Substitutions in a nanobody designed against the hydrolase GloC

An arginine set in a surface loop, offering a partner both its long charged side chain and its backbone, was the most distinctive residue of this site. The target was hydroxyacylglutathione hydrolase GloC from Candidatus Acetothermia bacterium, possibly a single domain of it. Every structure and effect described here was predicted, and none was measured.

Target sequence: MVFQVLETPGHTPGSVTFKSGGMLFTGDTLFAGSCGRTDFPGGDWRAMLASLKRLYELPGEFKVYPGHEWTTTLGDERRTNCFMRQALDEA

Starting nanobody, numbered sequentially along the chain: QVQLQESGGGLVQTGGSLRLSCKASGRTSSIQLMAWSRQAPGKQREFVASIDWSGGSTYYSGSVKGRFTVSRDNAKETVYLQMNDLKPEDSAVYYCAAYAYDPDGSYRGLKTYWGRGTQVTVSS

Structure prediction before any mutation:
């Protein structure tokens, strides 16, 4: 299994998302219905929005495996996740 | 624990205005952002507007930008949505949401709290 690494800072400056086939491992960036907090040292809300936009713009459909809790799909999050919608509207 | 209560919905004619309110209570000091979403019958819930709690920056969906204004009164722990130039396609249940940090520090995401919703109906 081969993983592509996408830089998705926001929760930390070094946060990444792993992409493999139809799967995204989003760590503490994208959660089902939410996103990672940015109030710890090194967190950055503008970076989080930019990272969520990068994920929104990936071509195709992905199963999303966050760092905790529920799995989801990128299609569902594109339609319903307010932070992804906000990120798209900001950029 | 955050509780949200929306109010201000109702029936209004095309071109009219309404102001929605969302009162937050409970552990409101942890709120980072409040948002409005809406859902019409048979449609998916969609983002409408949001406001950062501390900085006051506002964000709008393209369909409402220029017509709707989100604002806050932190002393009253209340967020408002002023809706002007209303159109029939704005008819929906409007939901308030709060996104909050876990003050105990263990949860790395924003916890989401939803209100019950308030109905807005725009007649043609």
């Amino acid at each position: 299994m081969v993983f592509q690494v996408l830089e998705t800072p926001g929760h930390t400056p070094g946060s990444v998302t792993f992409k493999s086939g139809g799967m995204l491992f989003t760590g503490d960036t994208l959660f089902a219905g939410s996103c990672g907090r940015t109030d710890f040292p090194g967190g950055d809300w503008r970076a989080m929005l930019a990272s969520l936009k990068r994920l929104y713009e990936l071509p195709g459909e992905f199963k999303v495996y966050p760092g905790h809790e529920w799995t989801t799909t990128l299609g569902d999050e594109r339609r319903t996740n307010c932070f992804m919608r906000q990120a798209l509207d900001e950029a | 624990q955050v509780q949200l209560q929306e109010s201000g919905g109702g029936l209004v004619q095309t071109g009219g205005s309404l102001r929605l309110s969302c009162k937050a209570s409970g552990r409101t000091s942890s709120i980072q952002l409040m948002a409005w979403s809406r859902q019409a019958p048979g449609k998916q819930r969609e983002f409408v507007a949001s406001i950062d709690w501390s900085g006051g920056s506002t964000y709008y969906s393209g369909s409402v930008k220029g017509r709707f204004t989100v604002s806050r009164d932190n002393a009253k722990e209340t967020v408002y949505l002023q809706m002007n130039d209303l159109k029939p396609e704005d008819s929906a249940v409007y939901y308030c949401a709060a996104y909050a940090y876990d003050p105990d520090g263990s949860y790395r995401g924003l916890k989401t709290y939803w209100g019950r919703g308030t109905q807005v109906t725009v007649s043609s």

In the starting model, the binder's CDR3 ran along that arginine, target Arg37, and made backbone hydrogen bonds with it and with target Ser34 and Cys35. CDR1, CDR2 and the framework met a helical surface that included target Cys82, Phe83 and Gln86. Each variant was made from the best design so far, called the template, and compared with it. All substitutions were in the binder.

The first variant combined Tyr99→Leu and Thr112→Tyr, and it ranked far worse. Tyr99 had rested against target Cys82 and Phe83, while Thr112 only grazed target Gly33 and Ser34. The variant could not be placed reliably, so either the lost ring or the added bulk could have been responsible.

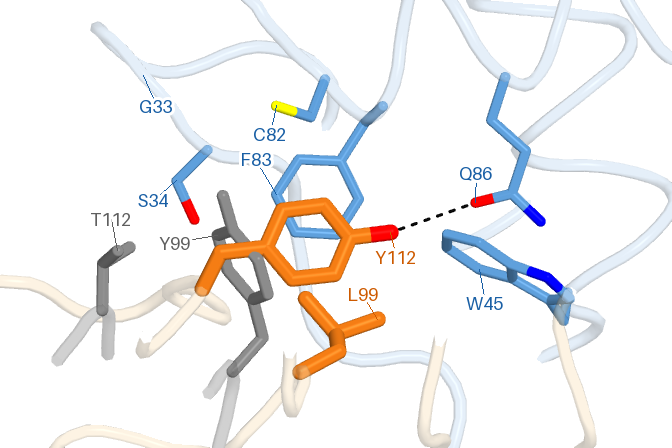
Tyr99→Leu and Thr112→Tyr near target Gly33, Ser34, Cys82 and Phe83, with old side chains gray, new ones orange and target residues blue. Only one of the repeated predictions is pictured each time, with dashes for its possible hydrogen bonds; the text goes by what most predictions agree on, which may be fewer bonds.

Thr58→Ala left predicted binding about the same. Neither side chain at this CDR2 position made a lasting contact with the target, and the template was kept.

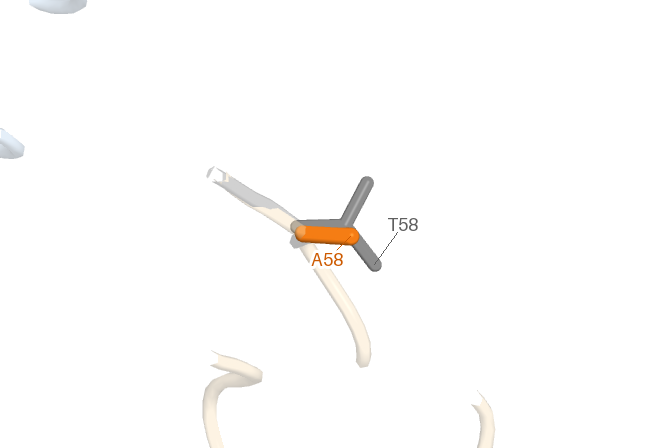
Thr58→Ala, with the old binder laid onto the new pose and no target residue close enough to draw.

With Asp52→Leu, Gly105→Glu, Tyr107→Val and Leu110→Ser together, predicted binding was far weaker. Tyr107 had lain against target His68 and hydrogen-bonded to Glu69, and Leu110 had covered target Arg37 and Phe83. Shortening both plausibly stripped away useful surface, but no dependable pose emerged to test that idea.

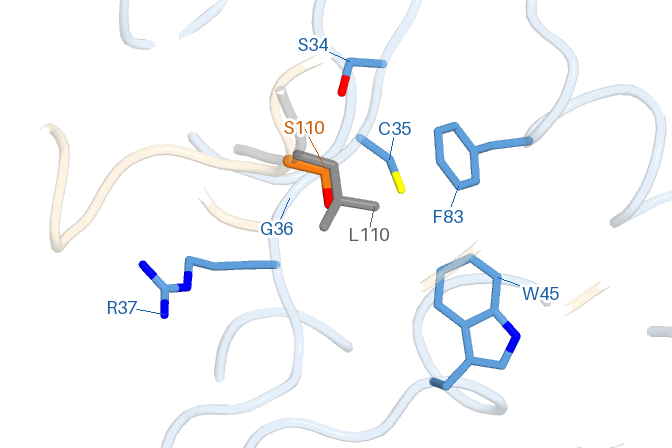
Leu110→Ser beside target Ser34, Cys35, Arg37 and Phe83.

Ser57→Ile with Tyr99→Leu ranked far worse, and its placement was uncertain. Ser57 had no regular partner on the target. As both variants carrying Leu99 had fared alike, leucine was probably a poor stand-in for the ring next to target Cys82 and Phe83.

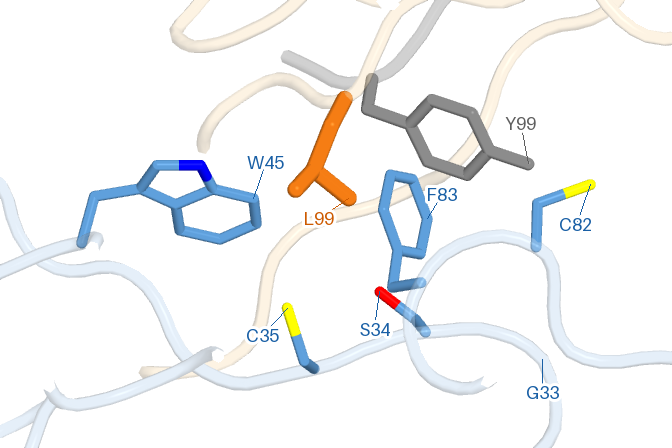
Tyr99→Leu near target Trp45, Cys82 and Phe83.

Pairing Tyr59→Trp with Leu110→Met made no appreciable difference to the ranking. Trp59 still lay against target Gln86 and Glu90 and also reached Asp89. Met110 preserved the backbone hydrogen bonds and the contact with target Phe83, trading Arg37 for Trp45. Both positions seemed to tolerate another large side chain, but neither substitution was adopted.

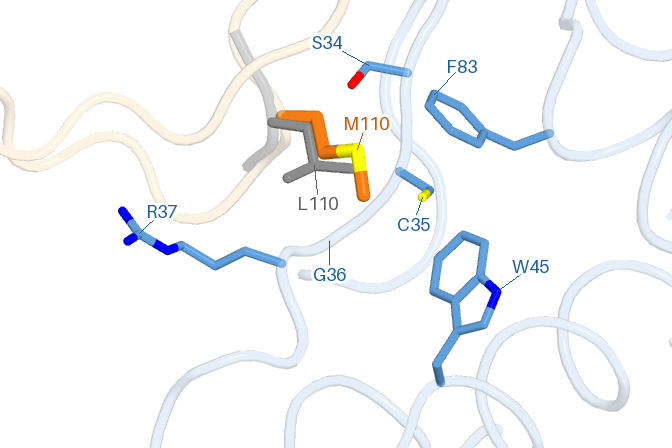
Leu110→Met among target Arg37, Trp45 and Phe83.

The single substitution Tyr101→Ile was predicted to stabilize the complex. Isoleucine touched target Arg37 and Asp39 just as tyrosine had, so the contacts did not explain the gain. This variant became the template.

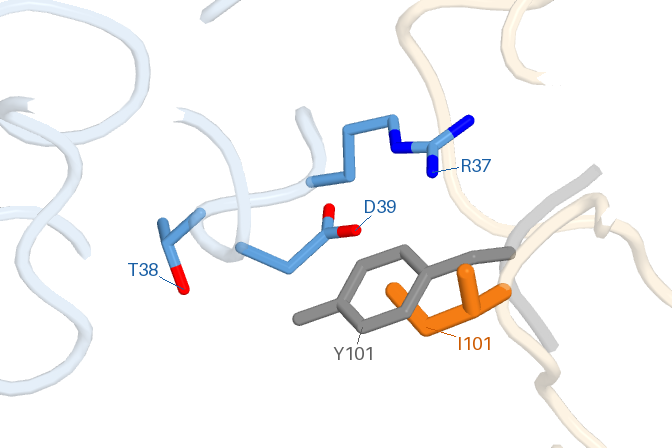
Tyr101→Ile beside target Arg37, Thr38 and Asp39.

Leu33→Phe, Asp52→Leu and Gly109→Ser together gave weaker predicted binding. Phe33 added contact with target Gln86, Leu52 removed a negative charge near target Glu90, and Ser109 touched target Phe31 and hydrogen-bonded to Glu69. However, binder Ile101 drew away from target Arg37, and binder Tyr107 no longer leaned on target His68 and Glu69. Those losses may have outweighed the gains.

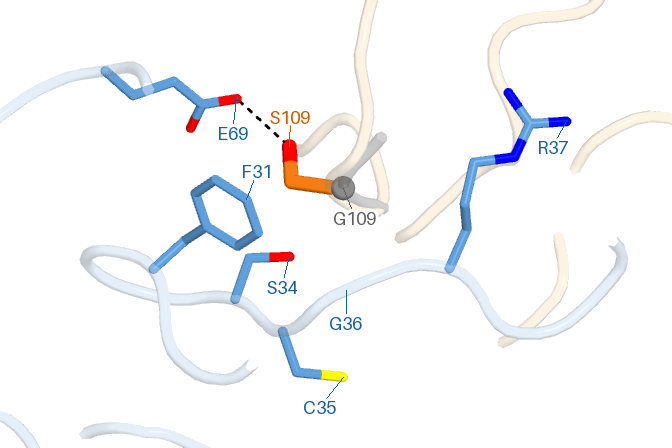
Gly109→Ser near target Phe31, Arg37 and Glu69.

A variant carrying Tyr59→Trp, Tyr99→Glu and Arg108→Ala ranked far worse and had no trustworthy pose. Arg108 had formed a salt bridge with target Asp28 and contacted His11 and His68, which alanine would be too short to do. Glu99 also put a charge where a ring had met nonpolar target Phe83, so there was more than one likely cause.

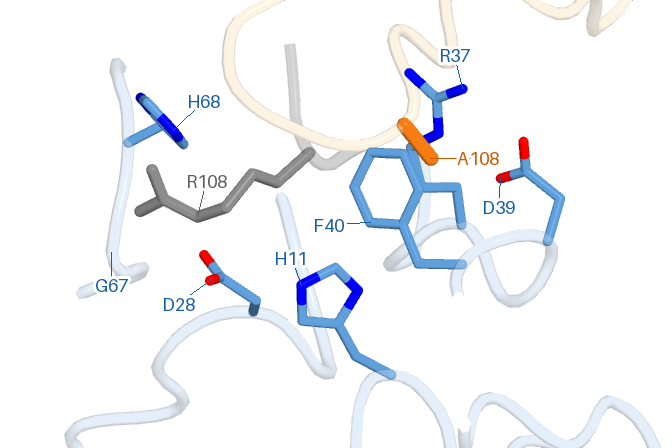
Arg108→Ala, laid onto the earlier design's pose, near target His11, Asp28 and His68.

Leu110→Pro plus Thr112→Leu was predicted to destabilize the complex severely. Leu110 had made backbone hydrogen bonds with target Ser34 and Cys35. Proline lacks the amide hydrogen and restricts the backbone, so it may have broken this pairing, although no reliable pose was found and Leu112 could have contributed.

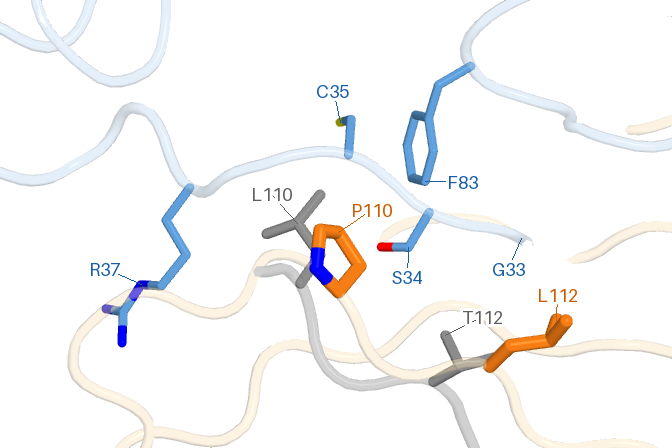
Leu110→Pro and Thr112→Leu near target Gly33, Ser34, Cys35 and Phe83.

For Ala35→Lys with Arg108→His, predicted binding was much weaker and the pose unresolved. The binder's small Ala35 had sat against target Cys82, where a long charged lysine would probably be hard to house. Histidine at 108 would also be unlikely to keep the salt bridge to target Asp28.

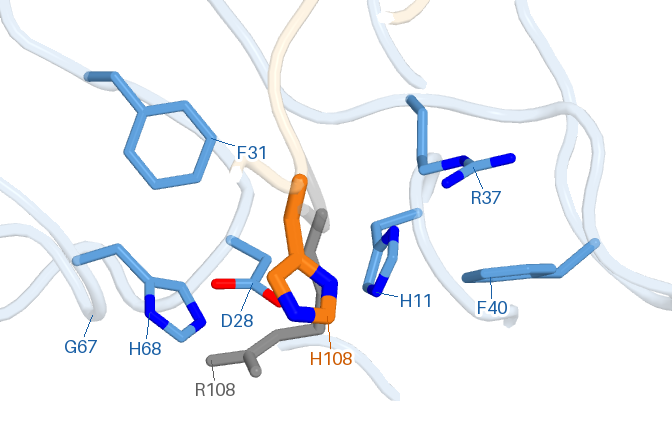
Arg108→His near target His11, Asp28 and His68.

The combination of Tyr99→His, Gly109→Tyr and Leu110→Ile ranked better. His99 kept a ring against target Cys82 and Phe83. Where glycine had only brushed the surface, Tyr109 lay against target Phe31 and hydrogen-bonded to Glu69. Ile110 retained the leucine's contacts and reached target Trp45. Binder Ile101 and Tyr107 gave up some contact, as in the Ser109 variant, but the larger ring at 109 may have compensated. The credit could not be divided, and all three substitutions entered the template.

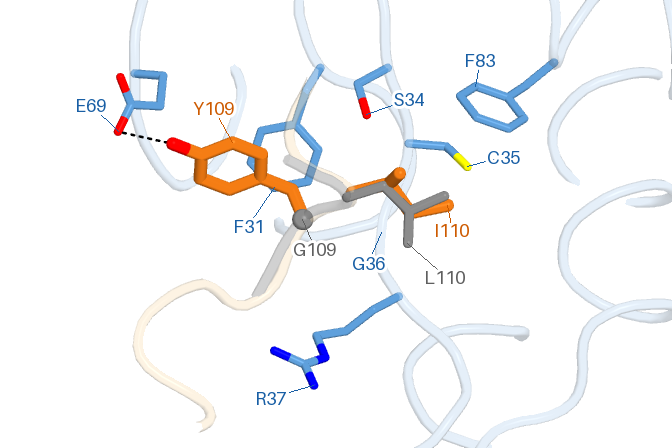
Leu110→Ile and Gly109→Tyr near target Phe31, Arg37, Glu69 and Phe83.

His99→Tyr, Ala100→Gly, Arg108→Asp and Ile110→Leu jointly weakened predicted binding. Positions 99 and 110 kept their partners, and position 100 had none. The clearest change was at 108, where a salt bridge to target Asp28 gave way to two neighboring carboxylates, which would be expected to repel.

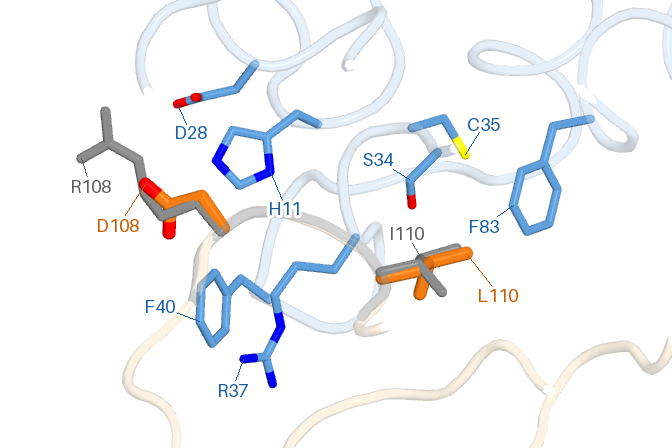
Ile110→Leu and Arg108→Asp near target His11, Asp28, Arg37 and Phe83.

Leu33→Asn with Thr112→Pro made predicted binding far stronger. Their own contacts changed little: Asn33 stayed against target Phe83 but left Cys82, and Pro112 skimmed target Ala32, Gly33 and Ser34. Nearby, binder His99 let go of target Cys82 and gained a hydrogen bond to the backbone of target Gly33, while binder Ile101 regained target Asp39. Proline may have stiffened CDR3, or asparagine may have let the histidine settle differently. Both were carried forward.

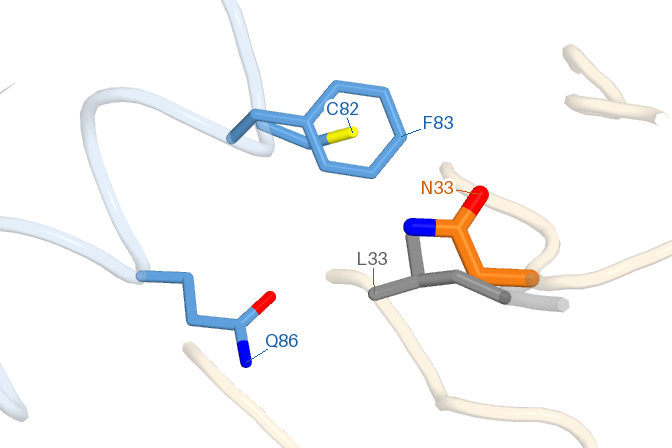
Leu33→Asn beside target Cys82, Phe83 and Gln86.

The ranking hardly moved with Asp52→Asn and Arg108→Gln. Position 52 remained at the fringe of target Gln86. Gln108 gave up the salt bridge but still touched target Asp28, hydrogen-bonded to His11 and met His68. A neutral polar side chain could apparently stand in for arginine, though the template stayed as it was.

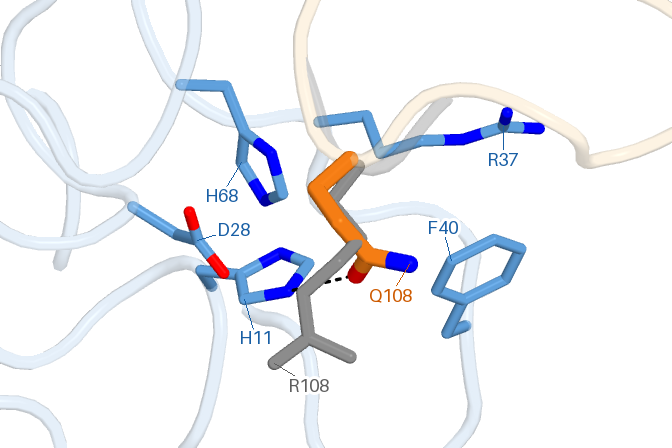
Arg108→Gln among target His11, Asp28 and His68.

Together, His99→Tyr, Ile101→Tyr and Arg108→Ser ranked worse. Tyr99 regained target Cys82 but lacked the hydrogen bond to Gly33. Ser108 hydrogen-bonded to target Asp28 yet fell short of His11. Tyr101 kept the same partners but undid an earlier improvement, so any of the three could have contributed.

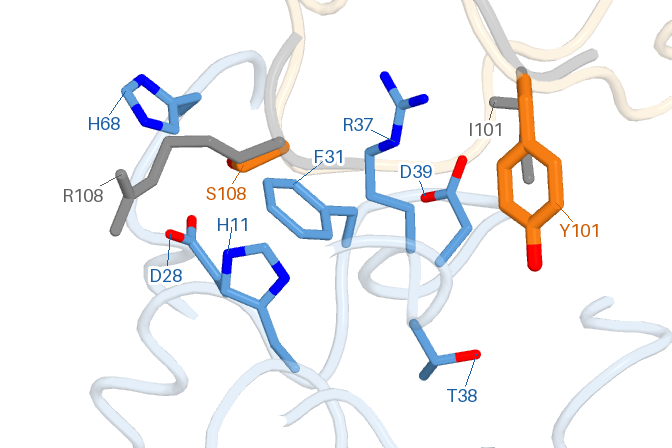
Arg108→Ser and Ile101→Tyr near target His11, Asp28, Arg37 and Asp39.

On its own, His99→Ser was predicted to destabilize the complex greatly. Serine still touched target Phe83, but the hydrogen bond to target Gly33 disappeared, and binder Arg108 lost contact with target His11. Tyrosine had also lacked that bond at a smaller cost, suggesting that the ring's bulk mattered too.

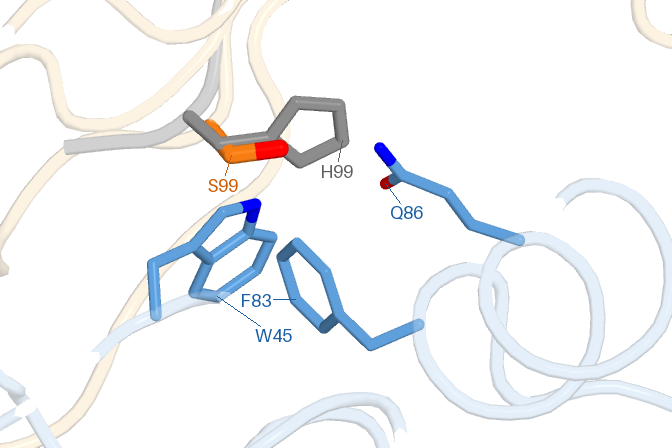
His99→Ser near target Trp45, Phe83 and Gln86, with the old binder laid onto the new pose.

Predicted binding was weaker with His99→Tyr, Arg108→Asp and Ile110→Leu. Leu110 held the isoleucine's contacts. The likelier causes were the missing hydrogen bond from position 99 to target Gly33 and the negative charge of Asp108 beside target Asp28.

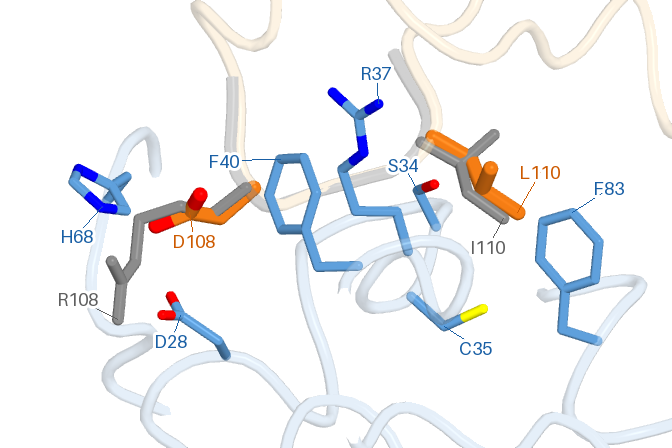
Ile110→Leu and Arg108→Asp near target Asp28, Arg37, His68 and Phe83.

A variant with Gln32→Phe, Tyr59→His, Ala100→Val and Arg108→Gln ranked better. Gln32 had made no lasting contact, whereas Phe32 nestled against target Trp45 and Phe83. His59 hydrogen-bonded to target Asp89 and Glu90 instead of Gln86 and Glu90, and binder Asp52 took up a hydrogen bond to target Gln86. Gln108 again engaged target His11 and His68. Val100 had no steady partner, and binder Ile101 lost its contacts. Since Gln108 had appeared in a variant that ranked level, the new aromatic contact and the CDR2 hydrogen bonds were more plausible sources of the gain. All four substitutions joined the template.

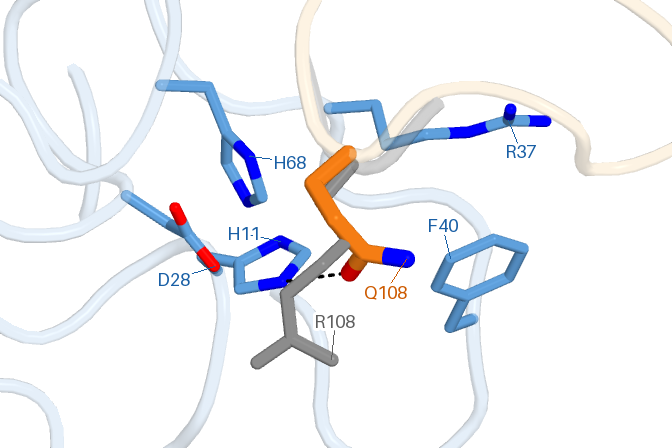
Arg108→Gln near target His11, Asp28, Arg37 and His68.

Ile110→Val alone gave weaker predicted binding. Valine kept the backbone hydrogen bonds and the contact with target Arg37 but no longer reached Phe83, suggesting that this position needed a longer nonpolar side chain.

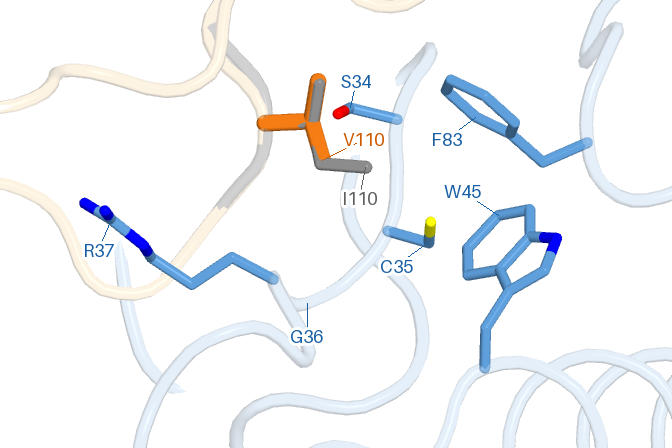
Ile110→Val near target Cys35, Arg37 and Phe83.

The best design overall carried Gln32→Phe, Leu33→Asn, Tyr59→His, Tyr99→His, Ala100→Val, Tyr101→Ile, Arg108→Gln, Gly109→Tyr, Leu110→Ile and Thr112→Pro. It ranked far better than the starting nanobody, and its interface was predicted with confidence.

Final sequence: QVQLQESGGGLVQTGGSLRLSCKASGRTSSIFNMAWSRQAPGKQREFVASIDWSGGSTHYSGSVKGRFTVSRDNAKETVYLQMNDLKPEDSAVYYCAAHVIDPDGSYQYIKPYWGRGTQVTVSS

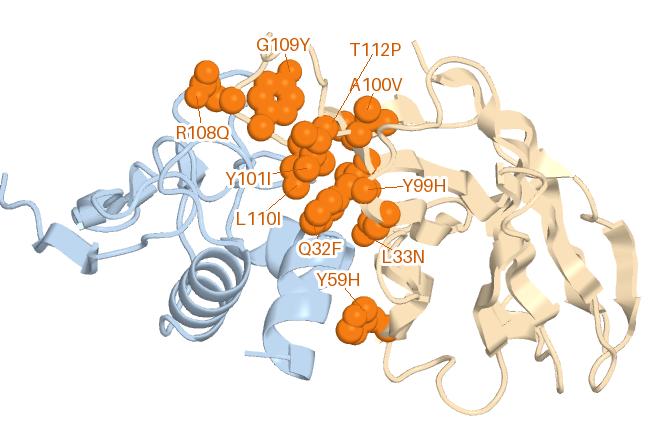
The whole final complex, with the target pale blue, the binder pale orange and the side chains that differ from the start as orange spheres.

For this target, the predictions favored a CDR3 whose backbone, at positions 102, 107, 108 and 110, hydrogen-bonded to the loop from target Ser34 to Arg37. Around target Phe83 they favored a ring at binder position 99, preferably a histidine able to bond to target Gly33, and a nonpolar side chain longer than valine at 110. Position 108 suited arginine or glutamine, both long and polar enough to reach target His11 and Asp28, and isoleucine outranked tyrosine at 101.

Other preferences emerged only in combination: phenylalanine at 32 against target Trp45 and Phe83, tyrosine at 109 against target Phe31 and Glu69, histidine at 59 facing target Asp89 and Glu90, and asparagine at 33 paired with proline at 112. The predictions argued most directly against serine at 99 and valine at 110. Less certainly, they disfavored leucine or glutamate at 99, an acidic or very short side chain at 108, serine or proline at 110, and lysine at 35, where alanine fitted against target Cys82.